# Reading a Nanobody Interface on the Icd-like Protein, One Replacement at a Time

The target is the host cell division inhibitor Icd-like protein from Alphaproteobacteria.

Target sequence: MSRIPVKPFLITKDEQGMFRLTVRVTRFNSQNYPLVTATLQDETFKTMAATRAFAREFFGAEPGQYATK

Starting binder, a nanobody numbered sequentially along its chain: EVQLQESGGGLVQAGGSLRLSCAASGRSIRSLLVGWFRQAPGKEREFVAEILGFSDDTYYADSVKGRFTISRDNAKNTVYLQMNSLKPEDTAVYYCAAYFPANLDYDYWGQGTQVTVSS

Modelled complex:
Amino acid sequence: MSRIPVKPFLITKDEQGMFRLTVRVTRFNSQNYPLVTATLQDETFKTMAATRAFAREFFGAEPGQYATK
Amino acid sequence: EVQLQESGGGLVQAGGSLRLSCAASGRSIRSLLVGWFRQAPGKEREFVAEILGFSDDTYYADSVKGRFTISRDNAKNTVYLQMNSLKPEDTAVYYCAAYFPANLDYDYWGQGTQVTVSS
């Protein structure tokens, strides 16, 4: 079983073309299987750059911690 | 940097209740996962409860489910542990700890608060 977690900051577009941020937290159960909790944030953004700025400011995101799919 | 300060520990009789507080500074608890751990003399530190500051998700050790409740007050930037139906086995130093979602383990720790449950 892999212990490499998914990237914690998933950035996607909604149907209106706005960017959204989903925060993903990985835990491991007693059998060392990963369990991922994903929480879509209420905020929307016009650009990828604005989304990443929010993640940096609010969640302390660093380069390399983002996914787009 | 995140700083955590526990309070609310003390001596209580078995069956009683106590509420621990963990005041955070440096960052909003809404950006953190915050948890409680405890360590009894001669034992390893053990997980008690965790709350995600950016959702309503909570998690508990089996030994405390139904008796302890973790909660948060965003206005006070504080996380609480309500401990009901206390048993002598709950006697320990209780630690508040926190981490950002990108981390895989708790990075920030308080100094601890003593809880003593007498029979």

Every structure here is a computed model, and every effect on binding comes from a computational interface score rather than an experiment.

## The CDR2 tip and the middle of CDR1

The first step joined two replacements, S55G + L104S. Per the model, the pair probably enhances recognition of the target, and by a wide margin, so it became the best design so far. Position 55 lies in CDR2, the second of the binder's three variable loops. There the serine had packed against the target's T39, while the glycine only grazed it. Position 104, in CDR3, had no steady contact with the target before or after. The gains appeared elsewhere: binder R30 and the backbone of binder F54 each formed a hydrogen bond to the target's Q41, and binder D57 settled against the target's T37. Binder A102 lost its contact with the target's P8. Glycine's small size may have let CDR2 sit closer, but this step alone cannot divide the credit between the two replacements.

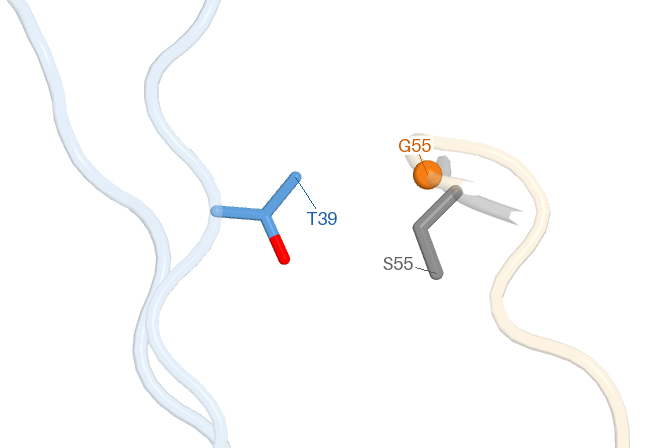
Close-up of S55G near the target's T39, with the old side chain in gray, the new one in orange and the target in blue. These views use one predicted model apiece and draw its polar contacts as dashes; the text follows the consensus of the predictions, so the two can differ.

The next step was S31G, in CDR1. If I had to sum up its predicted effect in a word, it'd be worse, and far worse at that; the best design so far stayed as it was. The serine had rested against the target's F58 and F59. With glycine, the model could not settle on a trustworthy placement of the binder at all. Glycine has no side chain to offer those two rings, which may be why the anchor failed.

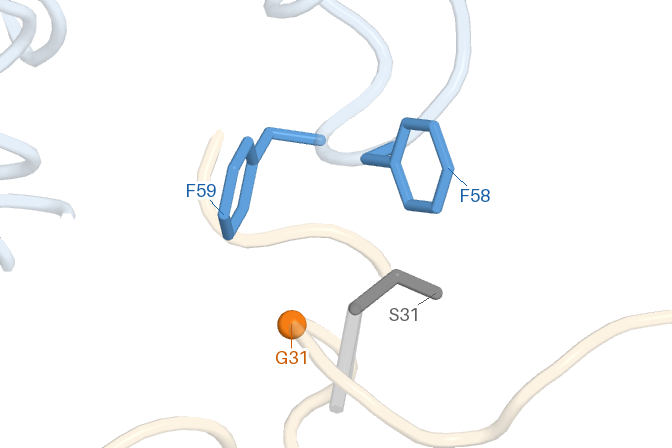
Close-up of S31G beside the target's F58 and F59.

## Two positions along CDR3

N103R came next. Predicted binding strength for this variant seems higher than for the best design so far, a plain gain, and R103 was carried forward. Neither the asparagine nor the arginine made a steady contact with the target, so the contacts do not explain the improvement.

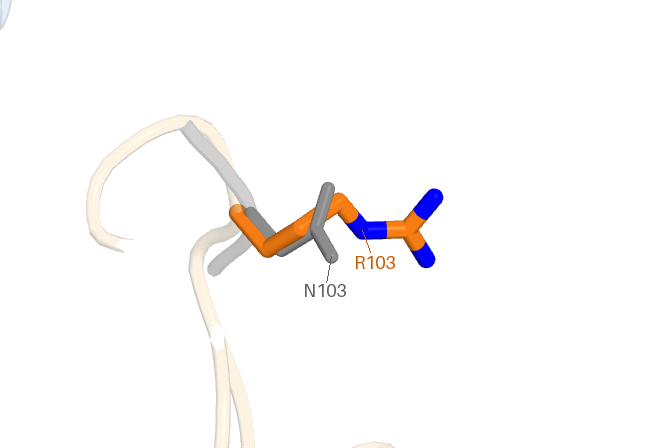
Close-up of N103R, where no target residue is close enough to be drawn.

P101F followed, two residues earlier in the same loop. Per the model, it probably impairs recognition of the target, and severely, so P101 was kept. The proline had nestled against the target's F9, V23 and F59. Once phenylalanine replaced it, no reliable arrangement of the complex emerged. Phenylalanine is much larger than proline, and the likeliest reading is that this spot has no room for it.

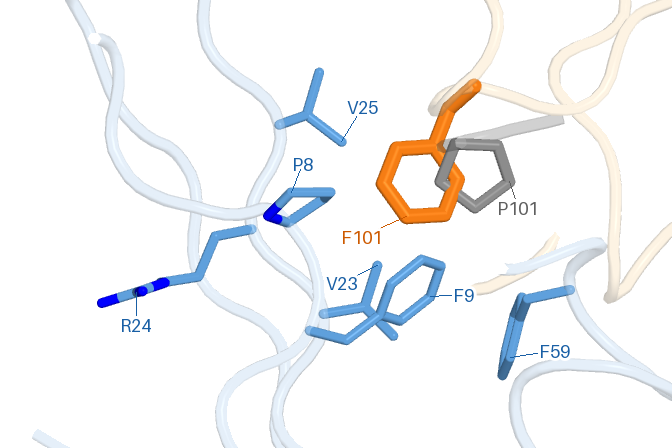
Close-up of P101F among target residues including F9, V23 and F59.

## CDR2 against the target's strands

The next step, F54Y, added a single hydroxyl group to an aromatic ring. In a word, the predicted result would be worse, again by a large amount, and F54 stayed. The phenylalanine had packed on the target's V23, V25 and F59, while its backbone hydrogen-bonded to the target's Q41. The tyrosine kept V23 and F59 and picked up T39, but it lost V25 and the backbone bond to Q41. A polar hydroxyl probably sits poorly in such a greasy neighborhood.

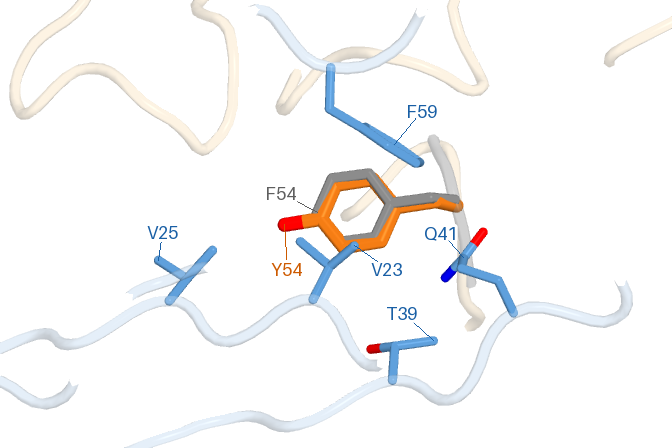
Close-up of F54Y near the target's V23, V25, T39, Q41 and F59.

E50D shortened an acidic side chain. Predicted binding strength for the variant seems about level with that of the best design so far, which was left unchanged. The glutamate had formed a salt bridge with the target's R27, and the aspartate formed one too. Around it, binder L52 gained contact with the target's V25, and binder D57 bonded to the target's R27 and T37, while binder Y59 gave up its hydrogen bond to T37. Both acids carry a negative charge, which is probably what matters opposite an arginine.

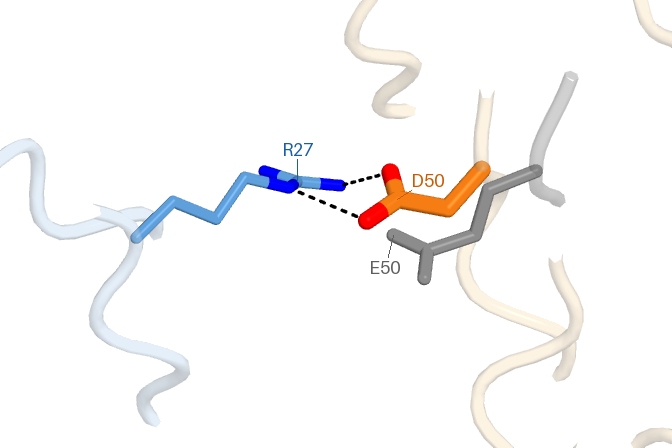
Close-up of E50D facing the target's R27.

G55S then put the original serine back at position 55, leaving S104 and R103 in place. Per the model, this probably impairs recognition of the target, so G55 was retained. The serine regained its packing on the target's T39, yet the backbone of binder F54 lost its hydrogen bond to the target's Q41. One extra contact apparently did not repay the cost of a larger residue here. This step tested position 55 by itself, and it suggests that the glycine contributed to the gain of the first step. The share owed to L104S remained unknown.

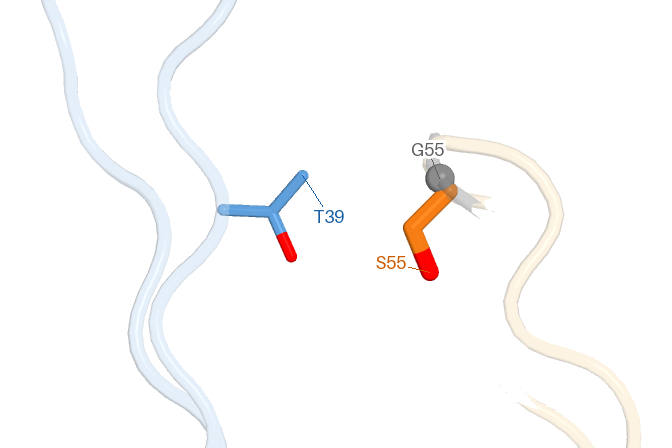
Close-up of G55S near the target's T39.

## Where CDR1 and CDR2 share the surface

S31T returned to CDR1. Summed up in a word, its predicted effect would be worse, and the drop was large; S31 stayed. The serine touched both F58 and F59 of the target, whereas the threonine kept only F58. Threonine retains the hydroxyl but adds a methyl group, so the trouble may be a lack of space.

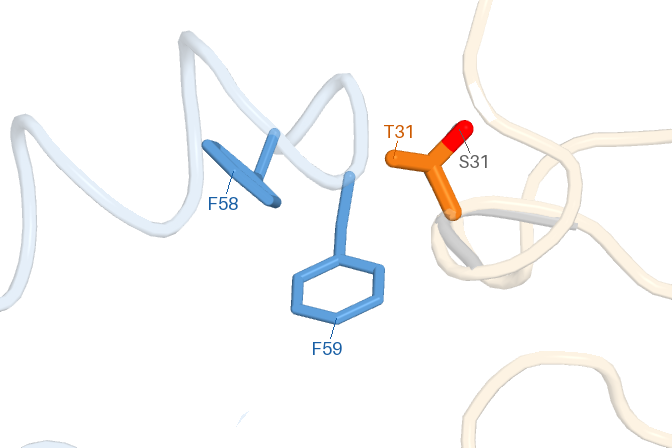
Close-up of S31T beside the target's F58 and F59.

D57N, in CDR2, removed a negative charge while barely altering the side chain's size. Predicted binding strength seems about level with that of the best design so far, and D57 was kept. Both residues packed on the target's T37, a neutral partner, so the charge was probably of little use at this position.

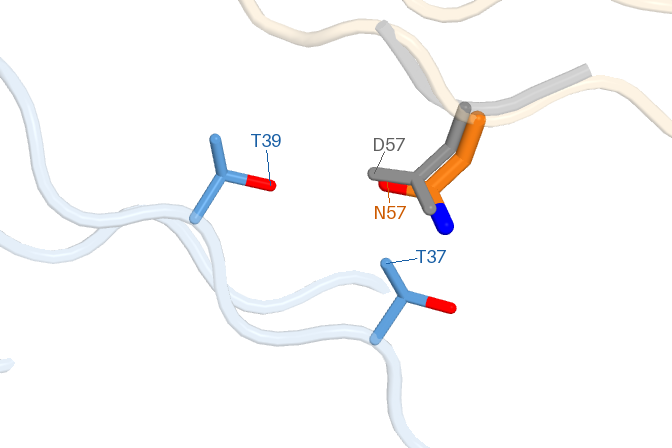
Close-up of D57N near the target's T37 and T39.

R30Y exchanged a long, positively charged side chain for an aromatic one. Per the model, it probably impairs recognition of the target, with a large loss, so R30 remained. The arginine had hydrogen-bonded to the target's Q41, formed a salt bridge with its E43 and packed on its F58. The tyrosine held on to Q41 and F58 and added F59, but the salt bridge was gone. Nearby, binder S31 traded its packing on F58 and F59 for a hydrogen bond to the backbone of F58, and the backbone of binder F54 let go of Q41. Tyrosine has no positive charge to pair with E43, which may account for much of the loss.

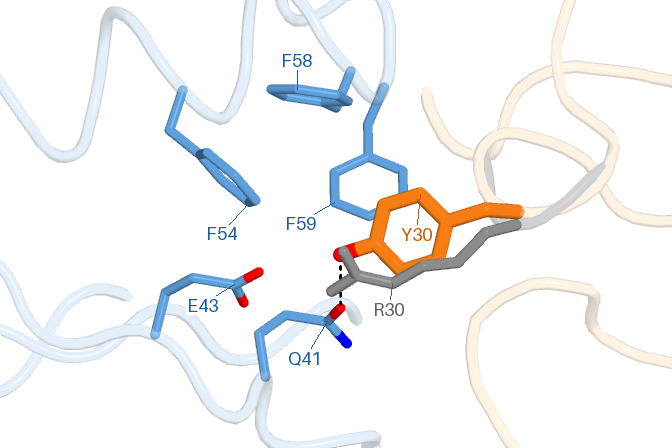
Close-up of R30Y near target residues including Q41, E43, F58 and F59.

F54W + F100I changed one aromatic residue in CDR2 and another in CDR3. The one-word summary, as predicted, would be worse, by a wide margin, and neither replacement was kept. The tryptophan preserved every contact of the phenylalanine and added the target's T39 and the side of Q41. The isoleucine, by contrast, only skimmed F59 and G60, where F100 had packed firmly on F59. Binder R27 also lost its hydrogen bond to the backbone of the target's E57, and binder R30 lost its bond to Q41, while binder D57 gained one to T39. Isoleucine lacks an aromatic ring to set against F59, a plausible weakness, but nothing here separates the two replacements.

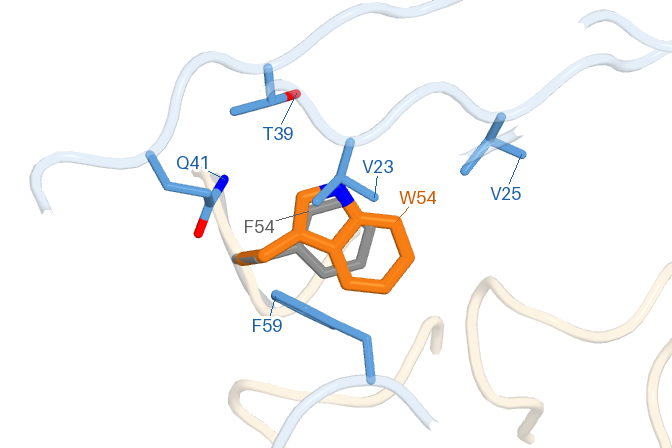
Close-up of F54W near the target's V23, V25, T39, Q41 and F59.

## The start of CDR3 and the CDR1 anchors

Y99K put a positive charge at the start of CDR3. Predicted binding strength seems higher than for the best design so far, a plain improvement, so K99 was carried forward. The tyrosine had merely brushed the target's V25 and R27, and the lysine made no steady contact. Elsewhere, binder S31 gained a hydrogen bond to the backbone of the target's F58, F100 reached G60 and A102 reached P8. Against that, P101 lost F9 and the backbone of A102 lost a hydrogen bond to Q65. These mixed changes do not clearly explain the gain.

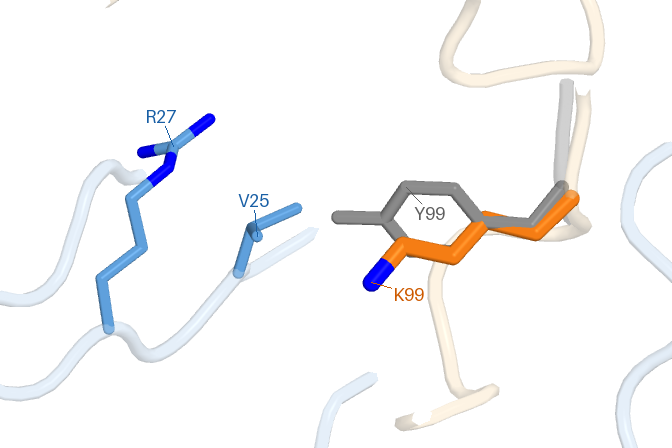
Close-up of Y99K near the target's V25 and R27.

R30Y + Y59E revisited position 30 and added a change in CDR2. Per the model, the pair probably impairs recognition of the target, again severely, and the best design so far stood. Y30 kept the hydrogen bond to the target's Q41 and packed on F59, but the salt bridge with E43 disappeared once more. E59 still lay against the target's R27, as Y59 had. Binder D57 gained bonds to the target's R27 and T37, while the backbone of binder F54 lost Q41. The missing positive charge at position 30 is again a likely factor; what Y59E did by itself cannot be told.

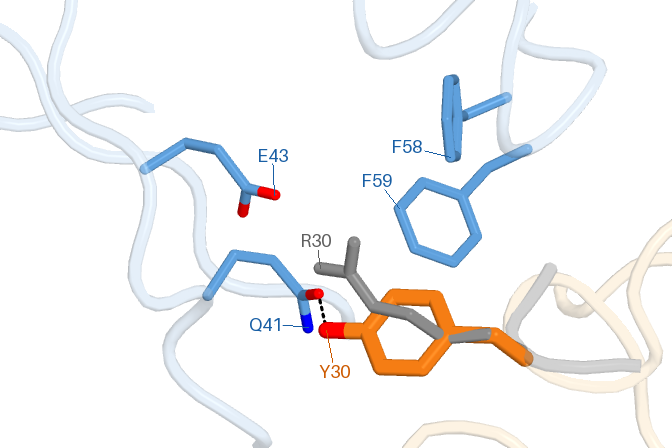
Close-up of R30Y near the target's Q41, E43, F58 and F59.

S31L tried a larger, purely greasy side chain in CDR1. In a word, the prediction was worse, and far worse, so S31 held its place. The leucine still packed on the target's F58 and F59, but the serine's hydrogen bond to the backbone of F58 was lost. So were binder R27's bond to that same backbone, binder R30's packing on F58 and the backbone bond from binder F54 to Q41. Leucine's side chain cannot hydrogen-bond, and its bulk may have disturbed the neighbors.

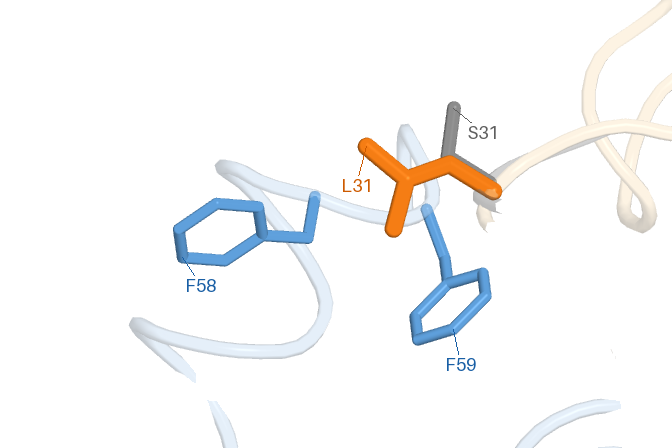
Close-up of S31L beside the target's F58 and F59.

## The floor of CDR2 and its neighbors

L52G + F54K removed two greasy side chains from CDR2. Predicted binding strength seems lower than for the best design so far, a plain loss, and both originals stayed. L52 had packed on the target's T37, whereas G52 barely met R27. F54 had covered V23, V25, T39 and F59, with its backbone bonded to Q41; K54 only skimmed T37 and T39. A charged lysine is probably a poor match for that greasy patch, though the two effects cannot be separated.

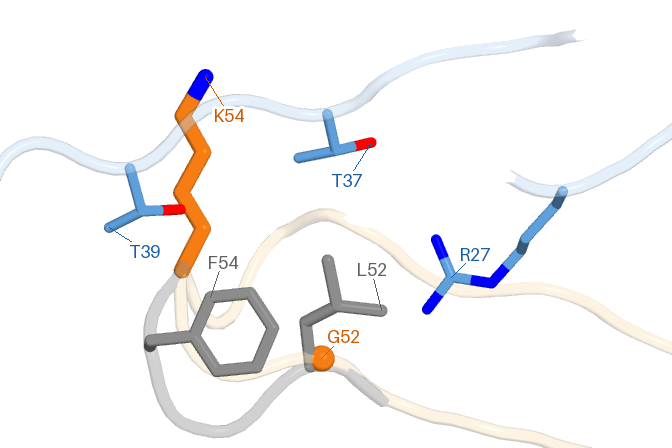
Close-up of L52G + F54K, with the old binder laid onto the new pose, near the target's R27, T37 and T39.

D57N was then tried again, now with K99 in the background. Per the model, it probably leaves recognition of the target intact, and D57 was kept. Aspartate and asparagine both packed on T37 as before, consistent with a spot where charge matters little.

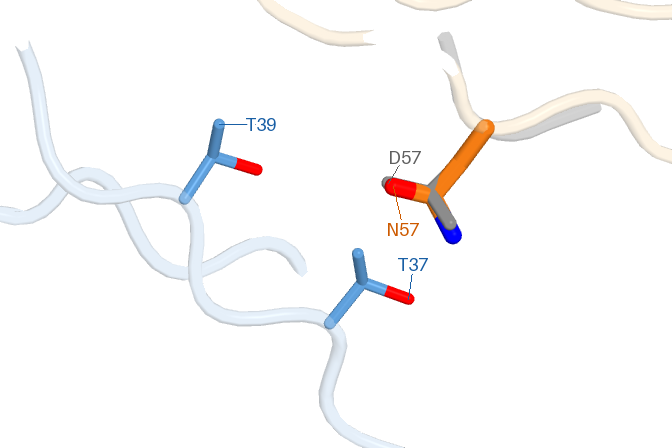
Close-up of D57N near the target's T37 and T39, in the design carrying K99.

R27D + L52G paired a charge reversal in CDR1 with the loss of leucine in CDR2. Summed up in a word, the predicted outcome would be worse, by a large margin, and neither change was adopted. Binder R27 had hydrogen-bonded to the backbone of the target's E57 and F58, and L52 had packed on T37. With both replaced, the model gave no dependable pose. A negative charge close to the acidic E57 may be unwelcome, but L52G could have contributed as well.

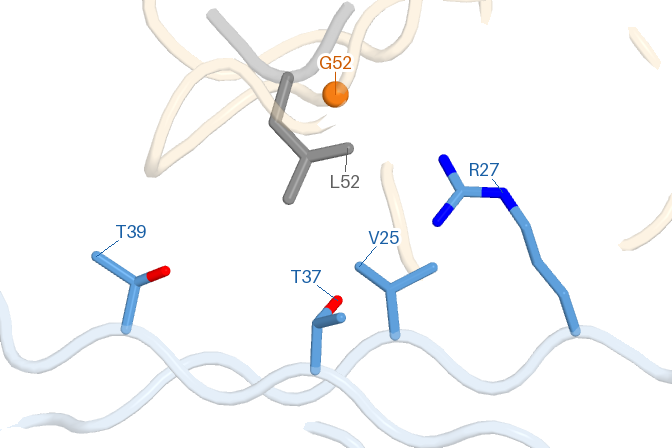
Close-up of L52G near the target's V25, R27, T37 and T39.

The overall best design was therefore the one carrying S55G, L104S, N103R and Y99K, predicted to bind far better than the start.

Final binder sequence: EVQLQESGGGLVQAGGSLRLSCAASGRSIRSLLVGWFRQAPGKEREFVAEILGFGDDTYYADSVKGRFTISRDNAKNTVYLQMNSLKPEDTAVYYCAAKFPARSDYDYWGQGTQVTVSS

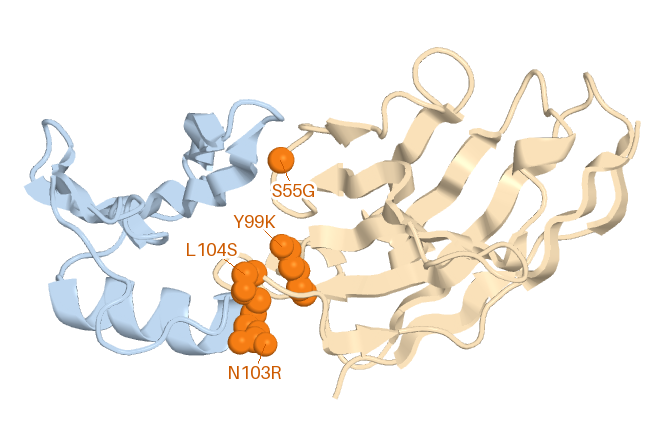
The whole final complex, with the target in pale blue, the binder in pale orange and the side chains that differ from the start as orange spheres.

## What this target wants from a binder

The predictions favor a CDR1 that meets the target's F58 and F59 with a small hydroxyl-bearing residue. Serine at 31 outperformed glycine, threonine and leucine, so both an empty position and a bulkier one are best avoided. At position 30 they favor a positive charge that can pair with the target's E43; tyrosine could not replace it. Arginine at 27 appears useful for holding the backbone of E57 and F58, although it was tested only alongside another change.

In CDR2, the predictions favor an unmodified phenylalanine at 54, set against V23, V25 and F59. Tyrosine failed there alone, while tryptophan and lysine failed only in company, so the case against those two is weaker. Glycine suits position 55 better than serine. An acid at 50 answers the target's R27, and either aspartate or glutamate serves. Position 57 accepts aspartate or asparagine. Leucine at 52 looks worth keeping, but it was never tested alone.

In CDR3, the predictions favor compact proline at 101 over bulky phenylalanine. The aromatic F100 probably helps against F59, though this too was never isolated. Positive residues at 99 and 103 improved the prediction without steady contacts of their own, so they are better treated as observations than as rules. The separate value of serine at 104 remains open.